The starting design was an antibody Fv, a heavy and a light variable domain, modelled against a bacterial DUF305 domain-containing protein. It did not sit on the target in any reliable way, so there were no contacts to read at the outset.

Target sequence: MANAKQIANAVAGSYGKDAGDGLLKLLAGHWGAVKALTDSAKSKSVAGEDKAMNDLGMNAGAIAKFLAGANPNWKESDLDSALLMHGGDHRKQVDLMMSRAPKGEQGAAWTEMQHHMDMIADALADGIAKQFPDKAN

Starting design: VH: EVQLEESGPELVRPGTSVKISCKASGYSISIDPMGWVKQRPGHGFEWIGDILIVFGKITNNEKFRGKAILTADTSSSTAYMQLSSLTSEDSAVYFCARPGYNIQGFEYWGQGTSVTVSS VL: DIVLTQAAFSNPVTLGASASISCRSSKSALYNDYIEPLYWYLQKPGQSPQLLIYQASYRHSGAPDRFSGSGSGTDFTLRISRVEAEDVGVYYCAQVYGKTLTFGGGTKLEIK

Predicted starting complex, target first:
């Protein structure tokens, strides 16, 4: 639900403009890889899909490293795992769309992806609360 | 374009320290990690570590912990590496390098800084 | 710790011939079932390294199309079709495992 600009603005509010700008650049890379994945699936390019998934995974590592550098309560390994799981959610959604899977199956995959996004958002919120304890409540 | 310009060659005495700089140009912010790599003749390349300049966060190769100190100045887009307690084994060419869109590999490399530790 | 082993050429390579350079890793770094963090670099005489291949098989935009990479797990190959004089230098593989970047010992390409 949150777009890249909203997330980057929240980071800029807590960690300064340079941090927000950095995260925005990394999130732009994430959406660029998702777009490449979708475009490759539409053109039925298996090689293009594989490259997009590799780019998405490398970008997930960059985001995890960046965020873990900002807040010691954001563990790089946890963020990396969560972001890679989110990347897999994108692949699953694209595959179900291209195969024209039943709407129920597409809806279940959407719900699972939203759950993974909530886990990521909770981890970020928890780290902010630990670093700025007067905002925990 | 991204360009990485390192400081000039150093001739130094054993037991002293040296500080190498790497200035990035071609973008206005140092938000990607800056890595450092050592090359000795006959020994190939060794990764020293990297620094995430915007936060000052360092990841070191364990082999170089205590030898290499990584710092940065975001206002000048310059990364630094200080080598301490120099010995002849520290004589090498040192490269700064940055990832492009693939941060696990180095796409951009400086020209190298030769450090010679006198005997 | 990762060790990357690169074989040397037995003899200088003939201009215009194909060449293959091997890189064997002591440990697979395949990450999340699809990320193969293996890179190939060329260092020409007197120059900084240049990236040729990323992710084992993807050619960098600055690399001539006669370069190709292949392999997975622990065994990787850089192939050069139609070796040219400008290909002289030392070829290095590099692999990321965890947060550590490791380089191979290099393979020198000479033309005769």
């Amino acid at each position: 639900m949150a777009n890249a600009k909203q997330i980057a603005n929240a980071v800029a509010g807590s960690y300064g403009k340079d941090a927000g700008d950095g995260l925005l650049k990394l999130l732009a890379g994430h959406w660029g890889a998702v777009k490449a994945l979708t475009d490759s699936a539409k053109s039925k390019s298996v090689a293009g899909e594989d490259k997009a998934m590799n780019d998405l995974g490398m970008n997930a590592g960059a985001i995890a490293k960046f965020l873990a550098g900002a807040n010691p309560n954001w563990k790089e390994s946890d963020l990396d795992s969560a972001l890679l799981m989110h990347g897999g959610d994108h692949r699953k959604q694209v595959d179900l769309m291209m195969s024209r899977a039943p709407k129920g199956e597409q809806g279940a995959a959407w719900t699972e992806m939203q759950h993974h996004m909530d886990m990521i958002a909770d981890a970020l919120a928890d780290g902010i609360a630990k670093q700025f304890p007067d905002k925990a409540n | 374009e991204v360009q990485l310009e390192e400081s000039g060659p150093e001739l130094v005495r054993p037991g002293t320290s040296v500080k190498i700089s790497c200035k990035a140009s071609g973008y206005s912010i140092s938000i990607d990690p800056m890595g450092w790599v050592k090359q000795r003749p006959g020994h190939g390349f060794e990764w020293i570590g990297d620094i995430l300049i915007v936060f000052g966060k360092i990841t070191n190769n364990e082999k170089f912990r205590g030898k290499a100190i990584l710092t940065a100045d975001t206002s000048s887009s310059t990364a630094y590496m200080q080598l301490s307690s120099l010995t002849s084994e520290d004589s090498a060419v040192y490269f700064c390098a940055r990832p492009g869109y693939n941060i696990q590999g180095f796409e951009y490399w400086g020209q190298g800084t030769s450090v010679t530790v006198s005997s | 710790d990762i060790v990357l082993t690169q074989a040397a050429f037995s003899n200088p390579v003939t201009l215009g011939a194909s060449a293959s350079i091997s890189c064997r890793s002591s440990k697979s770094a395949l990450y999340n079932d699809y990320i193969e963090p293996l890179y190939w670099y060329l260092q020409k005489p007197g120059q900084s390294p240049q990236l040729l291949i990323y992710q084992a098989s993807y050619r960098h935009s600055g690399a001539p199309d006669r370069f190709s990479g292949s392999g997975s797990g622990t065994d990787f190959t850089l192939r050069i079709s139609r070796v040219e004089a400008e290909d002289v230098g030392v070829y290095y593989c590099a692999q990321v495992y965890g947060k550590t970047l490791t380089f191979g010992g290099g393979t020198k390409l000479e033309i005769k």

Residues are numbered sequentially along each chain, not by an antibody numbering scheme. Every structure, and every verdict on whether a mutation strengthened, weakened or preserved binding, came from computation rather than measurement. Each trial was built on and compared with the baseline, the best design up to that point.

In the first trial, putting phenylalanine in place of light Tyr31 was predicted to make binding weaker. The mutation removed a hydroxyl from CDR-L1 while keeping the aromatic ring. Neither version settled on the target, so no particular contact could explain the decline.

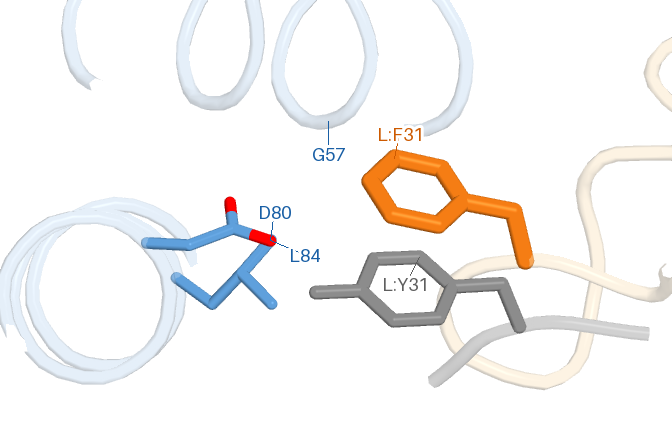
Phenylalanine in place of light Tyr31 near target Gly57, Asp80 and Leu84, with the old side chain gray, the new one orange and target residues blue. Each close-up shows one of several predicted models, with close polar atoms joined by dashes; the description keeps to bonds found in a majority of the models.

The interface after three heavy mutations, arginine in place of Ile29, asparagine in place of Thr59 and asparagine in place of Ile103, was modelled as less stable. This trial touched every heavy CDR and traded two hydrophobic side chains for polar ones. The placement stayed uncertain, and the effects could not be separated.

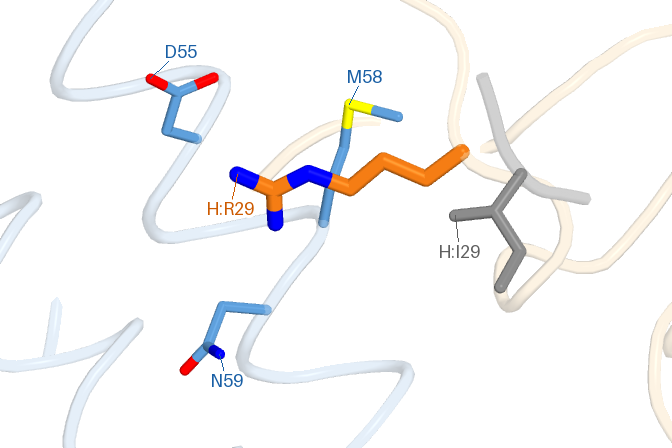
Arginine in place of heavy Ile29 with target Asp55, Met58 and Asn59, the old binder laid onto the new pose.

With serine in place of heavy Phe55 and arginine in place of heavy Lys57, predicted affinity moved downward. CDR-H2 kept its positive charge but gave up a large nonpolar ring. There was still no dependable pose from which to read a cause.

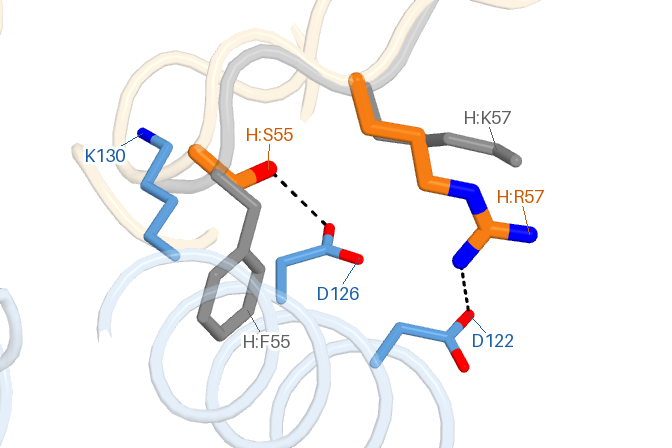
Serine and arginine in place of heavy Phe55 and Lys57 with target Asp122, Asp126 and Lys130, the old binder laid onto the new pose.

Here is what serine in place of heavy Asn102 did: it lowered the computed affinity. Shortening this polar CDR-H3 side chain left the binder as unsettled as before, with no contacts to account for the result.

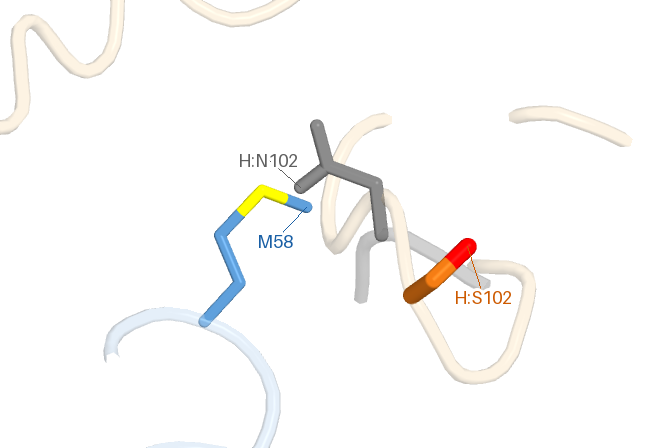
Serine in place of heavy Asn102, shown with target Met58.

Introducing leucine in place of heavy Ile31, glutamate in place of heavy Asp32 and leucine in place of light Tyr31 was expected to weaken binding. The CDR-H1 mutations preserved chemical character while altering shape or reach, and the CDR-L1 mutation removed a ring. No trustworthy pose emerged, so the starting design remained the baseline.

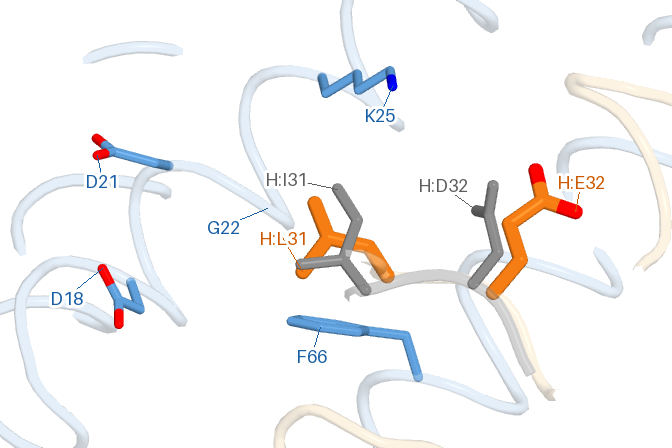
Leucine and glutamate in place of heavy Ile31 and Asp32, shown with target Asp18, Asp21, Gly22, Lys25 and Phe66.

The modelled interface after valine in place of heavy Ile31 was plausibly more stable. The binder now took up a defined position on the target's helices, with heavy Val31 resting against target Gly22 and Phe66. Glycine has no side chain and lets a partner come close to the helix backbone. Valine, one carbon smaller than isoleucine or leucine, may have suited that close approach while still offering a nonpolar surface to the neighboring ring. This design became the baseline.

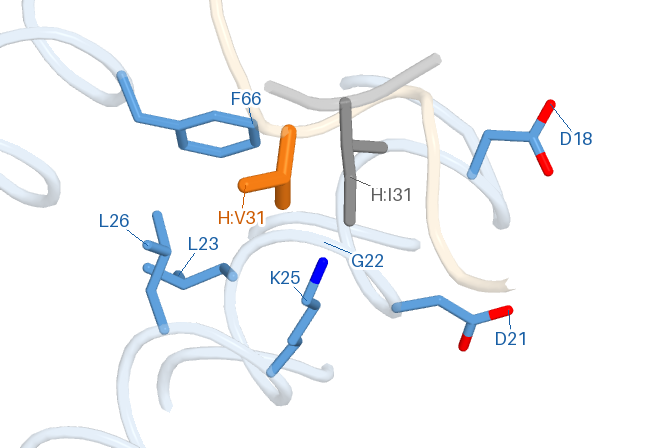
Valine in place of heavy Ile31, shown with target residues including Gly22, Leu26 and Phe66.

With valine in place of heavy Phe55, phenylalanine in place of light Tyr31 and valine in place of light Tyr58, predicted affinity fell sharply. In the baseline, heavy Phe55 had covered target Tyr15, Ala19, Phe66, Gly69 and Ala70. Light Tyr31 had hydrogen-bonded to target Asp80 and leaned on Leu84, while light Tyr58 had packed against and hydrogen-bonded to target Lys51 and Asn54. Valine has far less reach than either ring, and phenylalanine lacks tyrosine's hydroxyl. The defined pose disappeared, though no single mutation could be blamed.

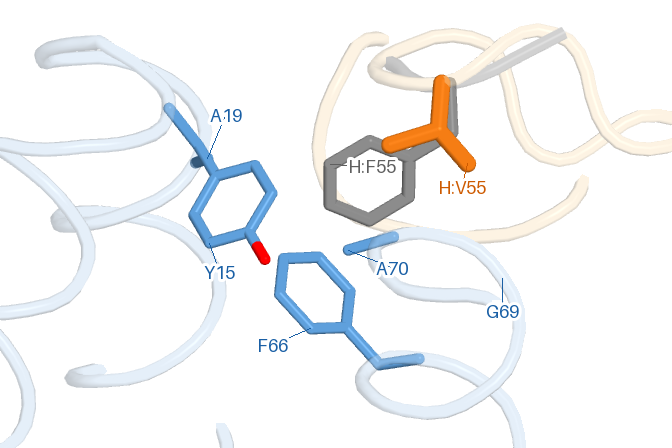
Valine in place of heavy Phe55, shown with target Tyr15, Ala19, Phe66, Gly69 and Ala70.

Here is what threonine in place of heavy Ser30, lysine in place of light Tyr31 and valine in place of light Ile35 did together: they raised the computed affinity. Light Lys31 turned the hydrogen bond with target Asp80 into a salt bridge and still packed on target Leu84. Lysine suits such a spot because it carries a positive charge at the end of a nonpolar stem. Light Val35 kept the contact with target Gly57, and heavy Thr30, like the serine, only grazed the target.

Elsewhere, light Tyr34 gained packing and a backbone hydrogen bond at target Leu84, and heavy Thr59 gained a hydrogen bond to target Lys65. Light Lys99 lost its salt bridge to target Glu76. The new charge pair was an attractive explanation but was not isolated, and all three mutations entered the baseline.

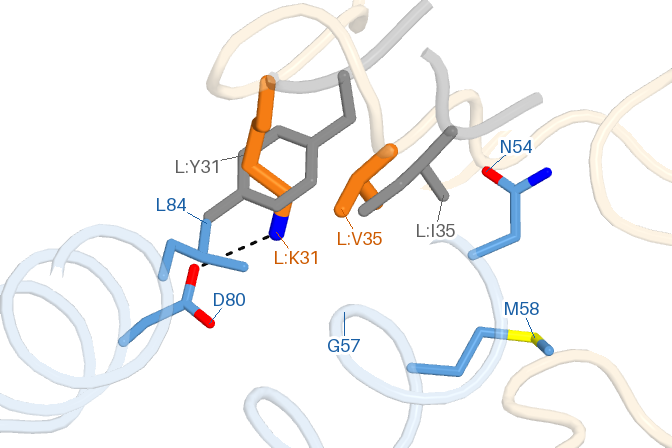
Lysine and valine in place of light Tyr31 and Ile35, shown with target Asn54, Gly57, Met58, Asp80 and Leu84.

Putting aspartate in place of light Tyr54 was predicted to loosen binding. Although a framework residue, the tyrosine had lain against target Met58, whereas the short, charged aspartate made no lasting contact. Heavy Phe55 also lost touch with target Tyr15, and light Tyr34 gained a backbone hydrogen bond to target Asn54. Methionine packs well against aromatic rings, so losing that partner was the likely cost.

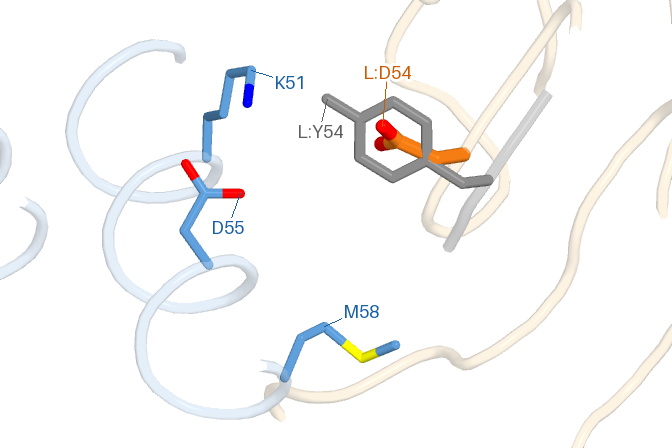
Aspartate in place of light Tyr54, shown with target Lys51, Asp55 and Met58.

The interface after isoleucine in place of both heavy Val54 and heavy Phe55 was modelled as much less stable. The valine had packed on target Asp18, Ala19 and Phe66, beside the patch covered by the phenylalanine. Both positions stayed hydrophobic, yet the binder no longer held a clear position. Shape therefore seemed to matter, whether through crowding at heavy 54, loss of the flat ring at heavy 55, or both.

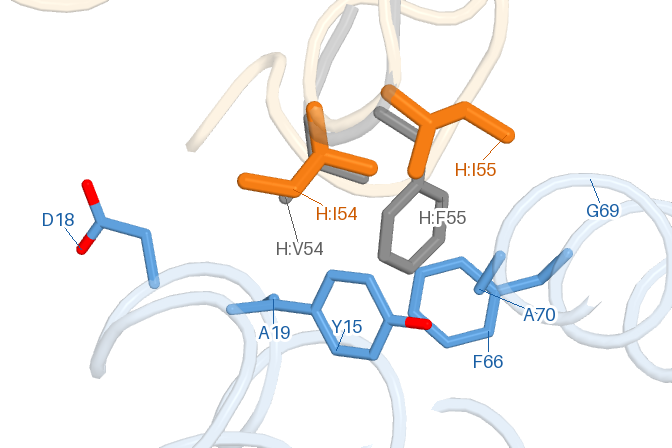
Isoleucine in place of heavy Val54 and Phe55, shown with target Tyr15, Asp18, Ala19, Phe66, Gly69 and Ala70.

With aspartate in place of heavy Phe55, serine in place of heavy Lys57 and phenylalanine in place of light Tyr54, expected affinity dropped steeply. These residues had lain on the nonpolar patch around target Phe66, on target Gly69 and on target Met58, respectively. The variant had no reliable pose. Burying a carboxylate against a nonpolar surface is costly, which made heavy Asp55 a reasonable suspect, although the other mutations could have contributed.

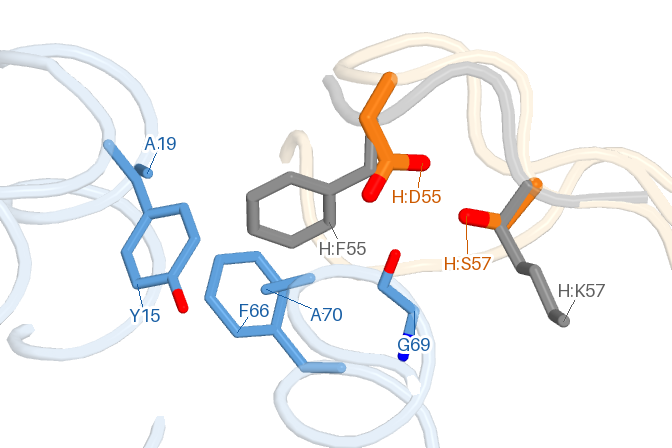
Aspartate and serine in place of heavy Phe55 and Lys57 with target Tyr15, Ala19, Phe66, Gly69 and Ala70, the variant laid onto the earlier design's pose.

Here is what serine in place of heavy Asn102 and tyrosine in place of both light Lys31 and light Asn32 did: they greatly lowered the computed affinity. Heavy Asn102 had only brushed the target, but both light residues had packed on target Leu84, and the lysine had paired with target Asp80. The modelled placement became uncertain again. Tyrosine at light 31 had been compatible with a defined pose earlier, so its return seemed an incomplete explanation. Adjacent rings may have crowded CDR-L1, and the heavy serine had already been unfavorable on its own.

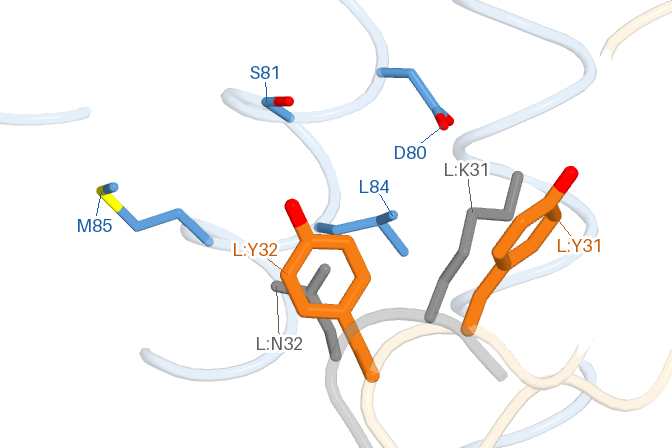
Tyrosine in place of light Lys31 and Asn32, shown with target Asp80, Ser81, Leu84 and Met85.

Introducing isoleucine in place of heavy Asp50 and leucine in place of light Tyr58 was expected to make binding weaker. Heavy Asp50 had formed a salt bridge with target Lys65, but the isoleucine made no persistent contact, and heavy Pro33 and Thr59 lost their hold on that lysine too. Light Leu58 still packed on target Lys51 and Asn54 but could not hydrogen-bond to the latter. Each mutation removed a polar interaction, and either could have been responsible.

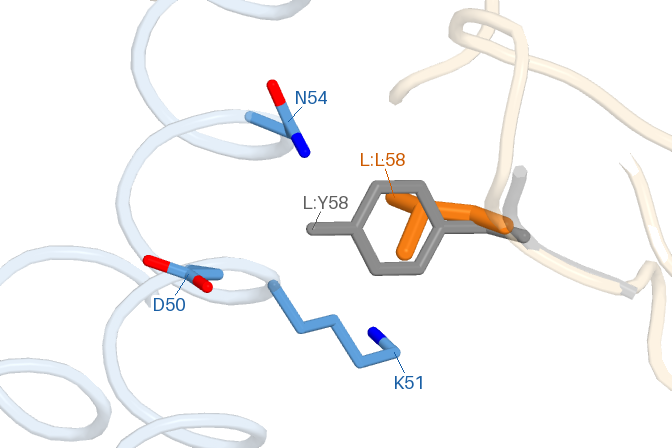
Leucine in place of light Tyr58, shown with target Asp50, Lys51 and Asn54.

The modelled interface after serine in place of heavy Pro33 and aspartate in place of heavy Pro99 was plausibly more stable. Pro33 had only packed against target Lys65, whereas the serine hydrogen-bonded to it. Pro99 had made no regular contact, and the aspartate just reached the same lysine, bringing an opposite charge nearby. Removing the prolines may also have let the loops adjust.

Light Lys99 regained its salt bridge with target Glu76. In exchange, heavy Leu52, Phe55 and Thr59 lost contacts with target Phe66, Tyr15 and Lys65, respectively. The two mutations shared the credit and were carried into the baseline together.

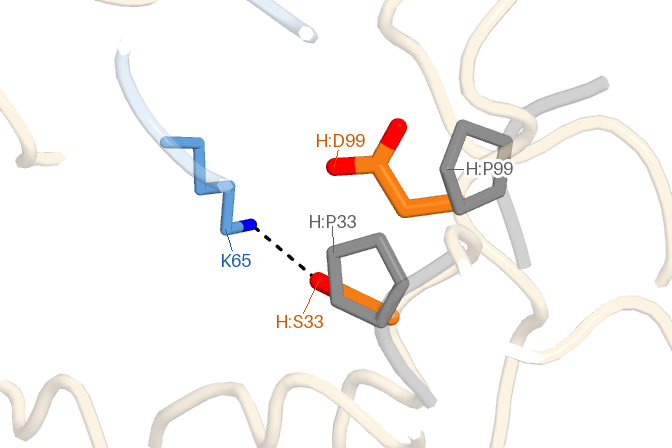
Serine and aspartate in place of heavy Pro33 and Pro99, shown with target Lys65.

With aspartate in place of heavy Ser33, glutamine in place of heavy Asn102 and glycine in place of light Tyr34, predicted affinity moved far downward. Heavy Asp33 formed a salt bridge with target Lys65, and heavy Gln102 skimmed target Met58 as the asparagine had. Light Tyr34, however, had spanned target Met53, Gly57 and Leu84 and hydrogen-bonded to the Leu84 backbone, while the glycine merely grazed target Asn54.

Light Lys31 and Asn32 also let go of the target. The new salt bridge and some added heavy-chain packing did not compensate, which suggested that the tyrosine had been anchoring much of CDR-L1.

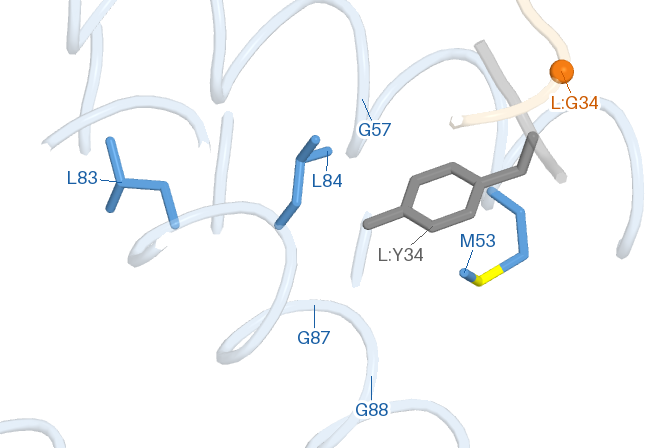
Glycine in place of light Tyr34, shown with target residues including Met53, Gly57 and Leu84.

Here is what threonine in place of light Gln55 did: it reduced the computed affinity. Like the glutamine, it hydrogen-bonded to target Asn54 and packed on target Asn54 and Met58. Neighboring light Tyr54 lost a hydrogen bond to target Lys51, while heavy Leu52 gained packing on target Phe66 and heavy Gln104 a hydrogen bond to the target Met58 backbone. These mixed changes did not clearly explain the decline.

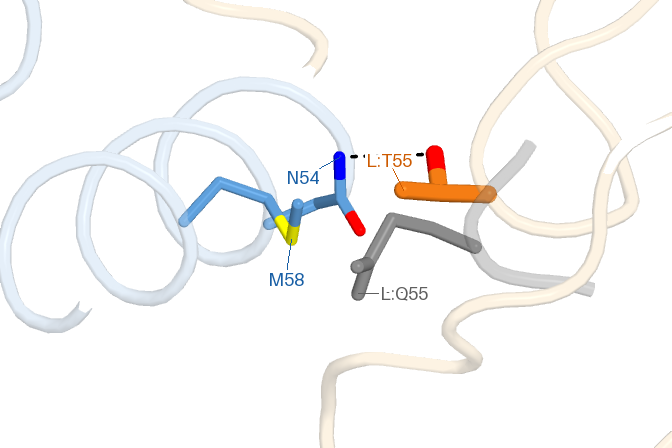
Threonine in place of light Gln55, shown with target Asn54 and Met58.

The best design overall thus carried heavy Thr30, Val31, Ser33 and Asp99, with light Lys31 and Val35. It was predicted to bind far better than the start, although its modelled interface was only moderately certain.

Final design: VH: EVQLEESGPELVRPGTSVKISCKASGYSITVDSMGWVKQRPGHGFEWIGDILIVFGKITNNEKFRGKAILTADTSSSTAYMQLSSLTSEDSAVYFCARDGYNIQGFEYWGQGTSVTVSS VL: DIVLTQAAFSNPVTLGASASISCRSSKSALKNDYVEPLYWYLQKPGQSPQLLIYQASYRHSGAPDRFSGSGSGTDFTLRISRVEAEDVGVYYCAQVYGKTLTFGGGTKLEIK

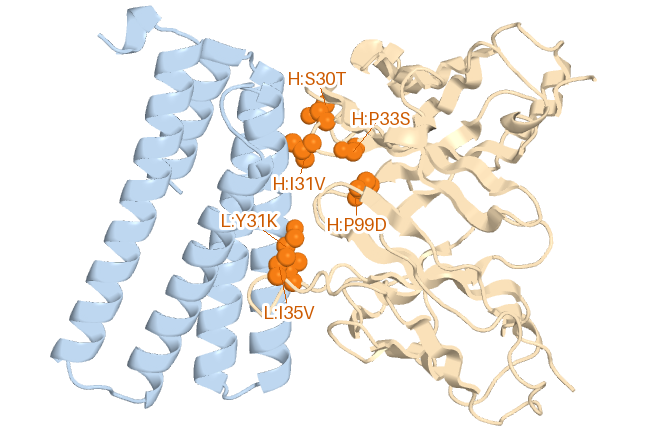
The whole final complex, with the target pale blue, the binder pale orange and the side chains that differ from the start as orange spheres.

On the heavy side, the predictions favored close nonpolar packing around target Phe66. Valine at heavy 31, against target Gly22, Leu26 and Phe66, was the only gain traced to a single mutation. Valine at heavy 54 and phenylalanine at heavy 55 completed the patch, and every variant lacking that ring fared worse, though always with other mutations present. Heavy Tyr101 added packing on target Lys25 and Leu26. Target Lys65 appeared to want polar or acidic partners, with serine at heavy 33 and aspartates at heavy 50 and 99.

On the light side, the predictions favored lysine at 31 for target Asp80 and Leu84, and tyrosine at 34 to bridge target Met53, Gly57 and Leu84. They also favored tyrosine at light 54, glutamine at light 55 and tyrosine at light 58 along target Lys51, Asn54 and Met58, while light Lys99 paired with target Glu76. They argued against shrinking the contacting rings, placing acids against nonpolar patches, putting tyrosines at both light 31 and 32, and leaving target Lys65 without polar partners.